# Nanobody variants against a bacterial TNase-like domain-containing protein

Target, a bacterial TNase-like domain-containing protein: MMTDSRATSILSGRITHVRDGDTFEVNGVPVRISALDCPENSTTAGQKVTRFAKQFKGKQATCELTGAKTYDRVVGYCSINGKDFAQTMMDKTSCKLWTKYDVWNRY

Starting nanobody, numbered sequentially along the chain: QWQLVESGGGLVQAGGSLRLSCTASGFTVSTHVTGWYRQTAGNEREWVAFIAADGFTFYADSVKGRFTISRDNAKNTVYLQMNSLKPEDTAVYYCAADDNRLQEMSWGQGTPVTVSS

Co-folded model of the target and the binder:
């Protein structure tokens, strides 16, 4: 009897646009960063976080897609130059862990 | 090296249908994210759809409900079925695949699609 296994879906590419602190586009594909809860971009705190995230525009990202969708976005865990993006944002900004949406229990 | 060859483009009337094909070599389409982009003159390439290794599909809002991406693993080919075409869908359509070894996309040469009113 074979064990059930599924290939991990990986999306790699340049960050072509940063929407806000927890959403960017990888080769035009909008990715919502799993488990990351950043202040809304309509607020001063959110604009500050978004400005920090914009430094990653043009960088190469590797995203493991969970298979979930939210509005127009796929949900994924992304790294930039081998460093986890969500962890970077939680370490450097006011973004927080949203445990409910940490579906792979990475944090 | 990876190659992606698009075919199936052409001229079609608004409301019509067209199926694009993308045959890959150098890699297996079922093990990588593969998708379609389109480009009009003077603009950046716009993402249209992708299909992930596990078969998960996702579409840009502008084509959702009209376009369907699919895959034939035996032929190492990805398809884009385009229904209810609009003049706004006129573009050069590119097949692309995620080359995670190089952390970049591999692109085809493109196949033009013109939708006349």
């Amino acid at each position: 009897m074979m064990t059930d296994s599924r290939a991990t879906s990986i999306l790699s590419g340049r960050i072509t646009h940063v929407r806000d602190g927890d959403t960017f586009e990888v080769n035009g594909v909008p990715v919502r960063i799993s488990a990351l809860d950043c202040p809304e971009n309509s607020t001063t705190a959110g604009q500050k976080v978004t400005r920090f995230a914009k430094q990653f525009k043009g960088k190469q990202a590797t995203c493991e897609l969970t298979g979930a969708k939210t509005y127009d976005r796929v949900v994924g865990y992304c790294s930039i130059n081998g460093k986890d993006f969500a962890q970077t944002m939680m370490d450097k900004t006011s973004c927080k862990l949203w445990t409910k949406y940490d579906v792979w229990n990475r944090y | 090296q990876w190659q992606l060859v698009e075919s199936g483009g052409g001229l079609v009337q608004a409301g019509g249908s067209l199926r694009l094909s993308c045959t890959a070599s150098g890699f297996t389409v079922s093990t990588h994210v593969t998708g379609w982009y389109r480009q009009t003159a003077g603009n950046e390439r716009e993402w249209v759809a992708f299909i992930a290794a596990d078969g998960f599909t996702f579409y840009a809002d502008s084509v959702k409900g009209r376009f369907t991406i699919s895959r034939d693993n035996a032929k190492n080919t990805v398809y884009l079925q385009m229904n209810s075409l609009k003049p706004e869908d006129t573009a050069v359509y590119y097949c692309a695949a995620d080359d995670n070894r190089l952390q970049e996309m591999s692109w085809g040469q493109g196949t033009p699609v013109t939708v006349s009113s």

All structures here were modeled, and each effect on binding should be read as a computed prediction rather than a measurement.

Trial 1. The nanobody's CDR3 mutations D98H and E104Q were strongly disfavored by the calculation relative to the starting design, which served as the reference. D98 had rested against target L11 and S12 and hydrogen-bonded to S12, including its backbone, whereas E104 had only grazed target Q60. The variant could not be placed reliably on the target. A histidine ring may have been a poor substitute for the short, closely fitted aspartate, although the two mutations were not tested separately.

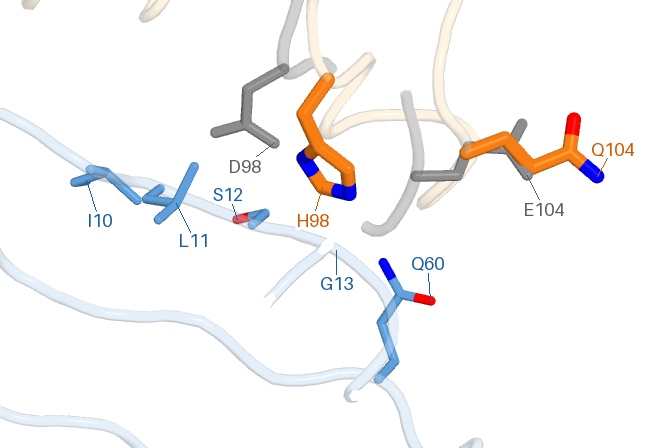
D98H and E104Q overlaid on the reference pose near target I10, L11, S12 and Q60, with old side chains in gray, new ones in orange and target residues in blue. Each close-up shows one of several predicted models, with close polar atoms joined by dashes; the text goes by what most predictions agree on, which may be fewer bonds.

Trial 2. F58N, in CDR2, came out far behind in the prediction. The phenylalanine had lain against target K69, D72, R73 and V74, and with asparagine there was no dependable model of the complex. Lysine and arginine have long hydrocarbon stems beneath their charged tips, so together with valine they can offer a largely nonpolar surface. A small polar amide probably covered that surface poorly.

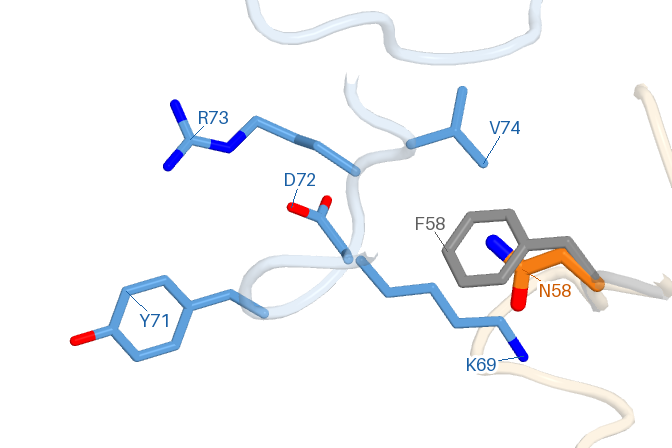
F58N overlaid on the reference pose, with target K69, Y71, D72, R73 and V74.

Trial 3. A52L in CDR2, together with D98N in CDR3, was computed to be favorable, and this variant became the reference. Alanine had scarcely reached target S9, while the longer leucine settled against both S9 and L65. N98 kept the contacts with target L11 and S12 and the hydrogen bond to the S12 backbone, gave up the other bond to S12, and added contact with I10. Nearby, nanobody F58 exchanged target D72 and R73 for G67, and nanobody F56 lost touch with target K69. Better nonpolar contact may explain the gain, but neither mutation can be credited alone.

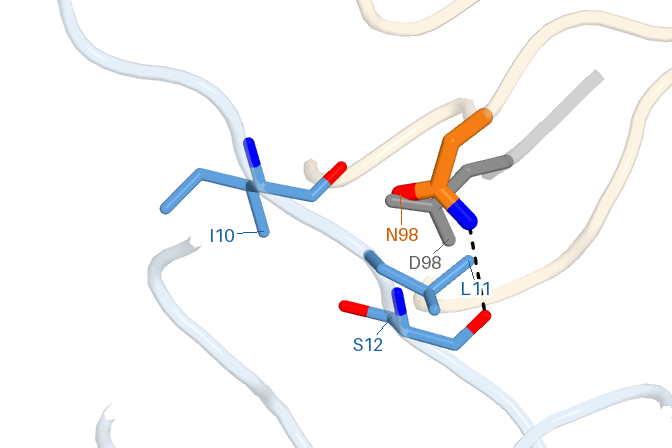
D98N beside target I10, L11 and S12.

Trial 4. The CDR2 mutation F58E was computed to be highly unfavorable. In the reference, the ring had contacted target G67, K69 and V74. Glutamate kept V74, reached R73 and hydrogen-bonded to T70, but no longer covered G67 or K69. Elsewhere, nanobody M105 gained contact with target N27. Taken with F58N, this suggested that the site needed a nonpolar side chain, and that a new hydrogen bond did not repay the cost of drawing a carboxylate out of water.

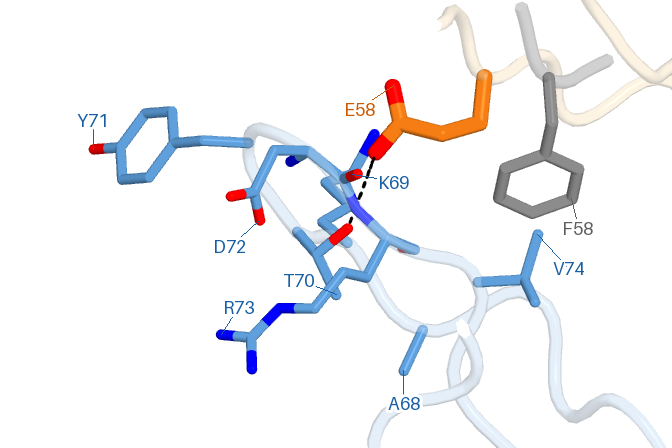
F58E among target K69, T70, R73, V74 and their neighbors.

Trial 5. Combining F50T and F58W in CDR2 put the variant far behind in the prediction. F50 had sat against target L11 and V29, both hydrophobic strand residues, and F58 against target G67, K69 and V74. No trustworthy arrangement of the complex emerged afterward. Threonine may have left a gap at position 50, tryptophan may have been too large at position 58, or both may have contributed.

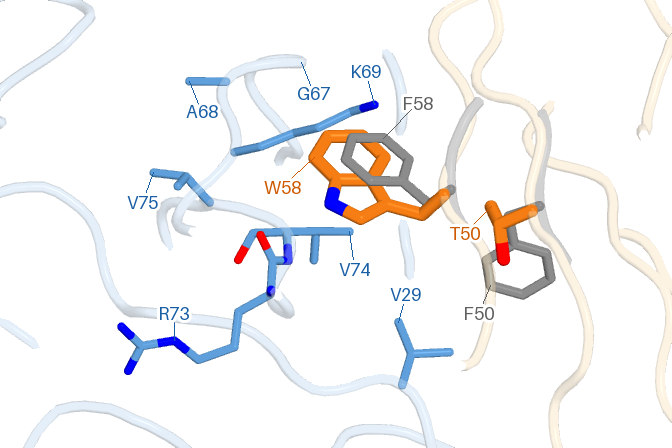
F50T and F58W overlaid on the reference pose, with target V29, G67, K69, R73 and V74.

Trial 6. N98F and Q103Y, both in CDR3, were heavily disfavored by the calculation. N98 had fitted along target I10, L11 and S12 and bonded to the S12 backbone. Nanobody Q103 had hydrogen-bonded to target T62 and, through its own backbone, to target Q60. The variant's placement was too uncertain to assign contacts. Replacing two amides with bulky rings plausibly disrupted these polar pairings, though this trial could not divide the loss between them.

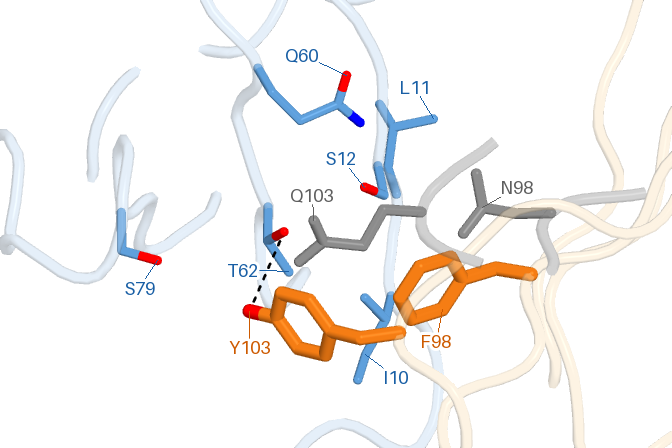
N98F and Q103Y with target I10, L11, S12, Q60 and T62.

Trial 7. F50Y, in CDR2, was computed to be very unfavorable. The mutation added only a hydroxyl to the ring that had touched target L11 and V29, yet the model no longer settled on a convincing complex. A hydroxyl pressed against hydrocarbon side chains takes up room and loses its water without gaining a partner. That is a likely reason why such a conservative-looking change cost so much.

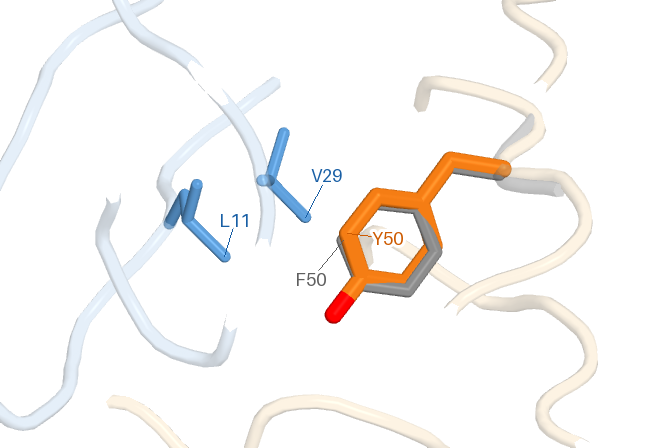
F50Y next to target L11 and V29.

Trial 8. D54E, in CDR2, came out ahead in the prediction and was carried into the reference. Aspartate had only brushed target A7 and S9, and glutamate made similarly faint contact with R6 and S9 in the same loop. The extra methylene may have brought the negative charge into a better position near the arginine. No salt bridge was seen, however, and the contacts did not clearly explain the improvement.

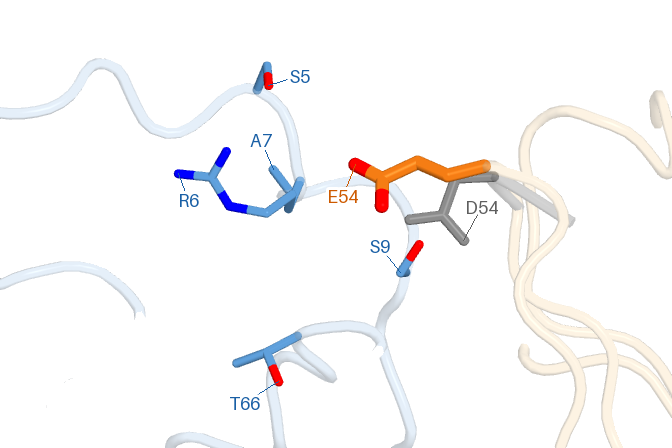
D54E near target S5, R6, A7, S9 and T66.

Trial 9. With F58L in CDR2, the prediction was about level, and the reference kept phenylalanine. Leucine held on to target K69 and V74 but not G67, and nanobody N100 lost a hydrogen bond to target S12. Set beside the asparagine and glutamate variants, this implied that hydrophobic bulk of a suitable size mattered more at position 58 than an aromatic ring.

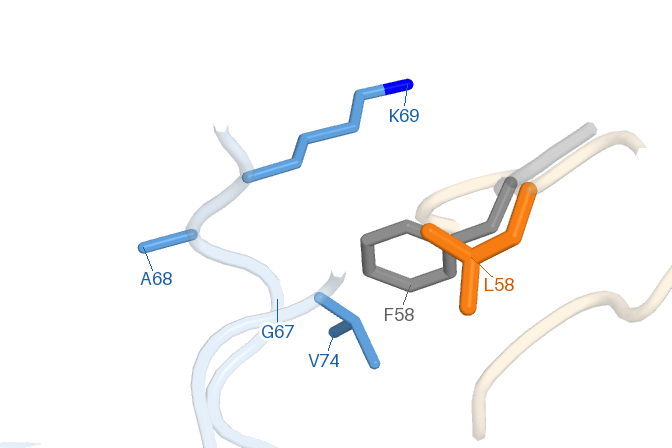
F58L with target G67, A68, K69 and V74.

Trial 10. The calculation strongly disfavored H32R in CDR1 paired with N100I in CDR3. Position 32 had no consistent contact with the target before or after. Isoleucine preserved the contact of N100 with target I10 but could not form its hydrogen bond to target S12. That bond had also vanished in trial 9 with no evident penalty, so its loss was an incomplete explanation. Either new side chain might instead have disturbed the shape of its own loop.

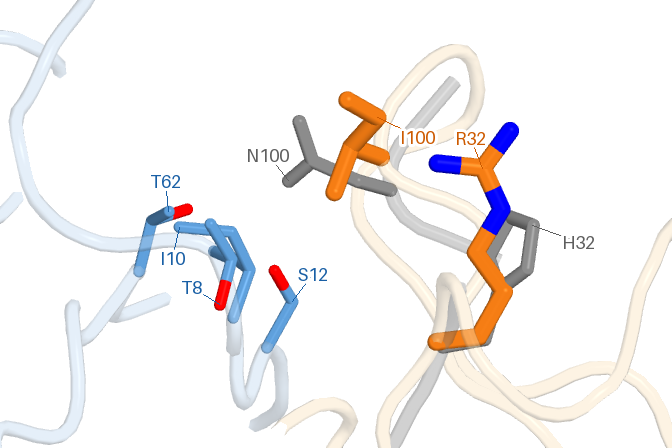
H32R and N100I with target T8, I10, S12 and T62.

Trial 11. A53T, in CDR2, was favored by the calculation and joined the reference. Alanine had hydrogen-bonded to target S9 through its backbone alone. Threonine retained that bond, nestled against S9, and added hydrogen bonds to S9 and to the backbone of target A7. Its small hydroxyl-bearing side chain appeared well suited to a loop with polar groups within easy reach. The gain came even though nanobody N100 lost its bond to target S12.

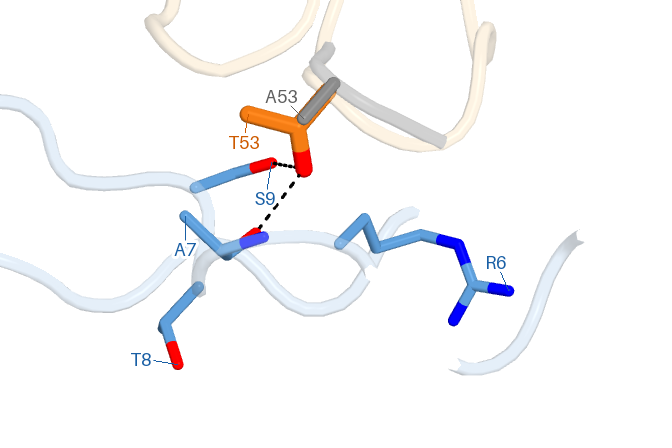
A53T alongside target R6, A7, T8 and S9.

Trial 12. In CDR1, V33N came out far behind the reference in the prediction. Valine had leaned on target S9 and I10, while the asparagine variant gave no reliable binding geometry. The two side chains are fairly close in size, so polarity was the more likely problem: an amide is a poor partner for the hydrocarbon surface of isoleucine.

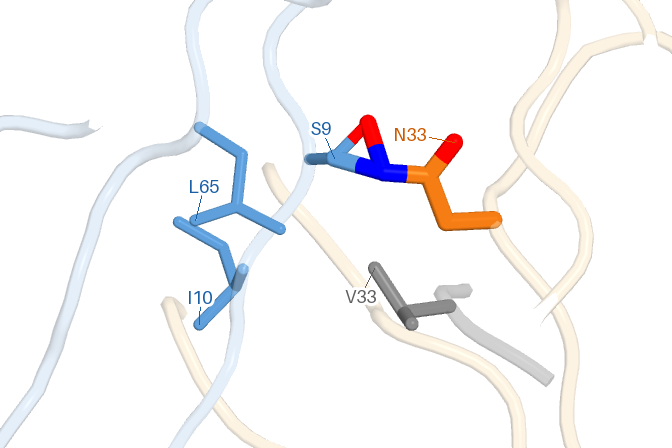
V33N near target S9, I10 and L65.

Trial 13. V33Q, at the same CDR1 position, was computed to be strongly unfavorable. Once more, the valine contacts with target S9 and I10 gave way to a model too uncertain to interpret. Glutamine offers more reach and flexibility than asparagine but ends in the same polar group. The two results together pointed to a need for a compact nonpolar residue here.

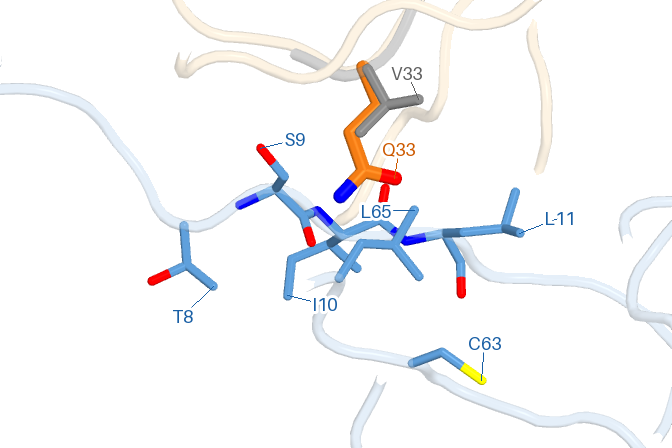
V33Q overlaid on the reference pose, with target T8, S9, I10, L11 and L65.

Trial 14. On its own, the CDR3 mutation N98F was sharply disfavored by the calculation. In the current reference, asparagine had hydrogen-bonded to the backbone of target I10 and S12. Phenylalanine still lay along I10, L11 and S12 but made neither bond. In addition, nanobody V33 lost contact with target I10, and nanobody T53 no longer fitted closely against target S9. The ring probably left the strand's backbone groups unpaired while prying neighboring contacts apart. This mutation could by itself have accounted for trial 6, leaving the effect of Q103Y unknown.

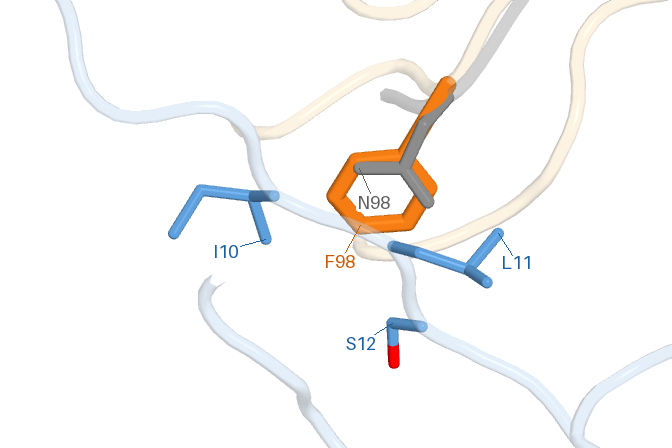
N98F beside target I10, L11 and S12.

Trial 15. E54N in CDR2 with N100V in CDR3 came out behind in the prediction. By this stage E54 had formed a hydrogen bond to target S9, which the shorter, neutral asparagine merely skimmed. Valine at position 100 maintained contact with target I10, but neighboring nanobody N98 lost its bond to the I10 backbone. Weaker polar pairing at either site could have explained the decline, and the mutations were not isolated.

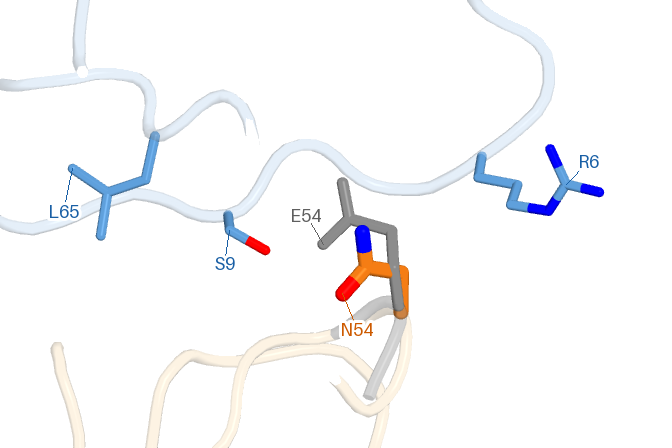
E54N with target R6, S9 and L65.

Trial 16. The CDR2 mutation L52F was computed to be highly unfavorable, so leucine stayed. Phenylalanine kept the contacts with target S9 and L65 and extended to target G67, which nanobody F58 ceased to touch. Nanobody Q103 also came to rest against target Q60. The larger ring may have crowded a space that leucine already filled well, a reminder that touching more of the target need not improve the fit.

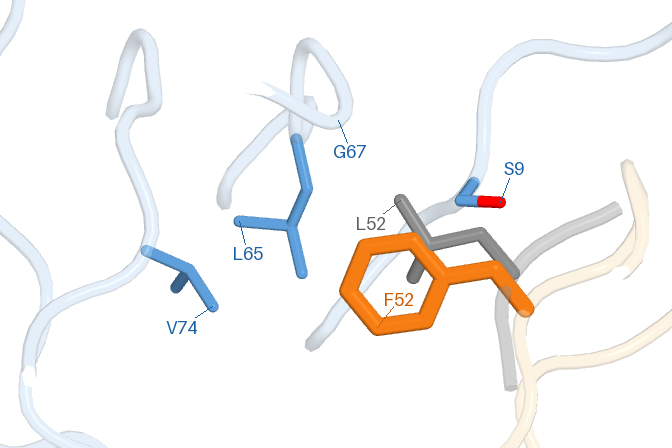
L52F among target S9, L65, G67 and V74.

The best design overall was the reference established in trial 11. It carried A52L, A53T, D54E and D98N, came out far ahead of the starting nanobody in the prediction, and had a confidently modeled interface.

Final nanobody: QWQLVESGGGLVQAGGSLRLSCTASGFTVSTHVTGWYRQTAGNEREWVAFILTEGFTFYADSVKGRFTISRDNAKNTVYLQMNSLKPEDTAVYYCAANDNRLQEMSWGQGTPVTVSS

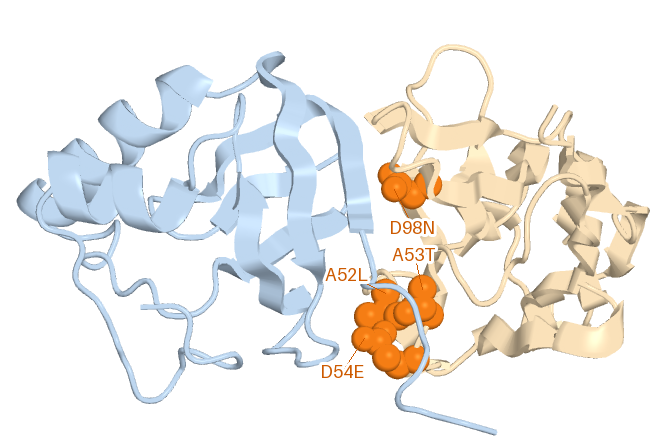
The whole final complex, with the target in pale blue, the nanobody in pale orange and the side chains that differ from the start as orange spheres.

For this target, the predictions favored a closely sized hydrophobic center. On the nanobody, that meant a compact valine at 33 against target I10, phenylalanine at 50 against target L11 and V29, leucine at 52 against target S9 and L65, and phenylalanine or leucine at 58 against target K69 and V74. Framework Y37 and W47 met target N27, V29 and P30, and CDR2 F56 met target G67, but these positions were never varied.

Around that center, the predictions favored polar side chains of the right reach: threonine at nanobody position 53 and glutamate at 54 for the target loop around S9, and a small hydrogen-bonding residue such as asparagine at 98 for the target backbone at I10 and S12. The changes to avoid, by the same calculations, were amides at 33, an amide or acid at 58, an added hydroxyl on the ring at 50, and bulky aromatic side chains at 52 or 98.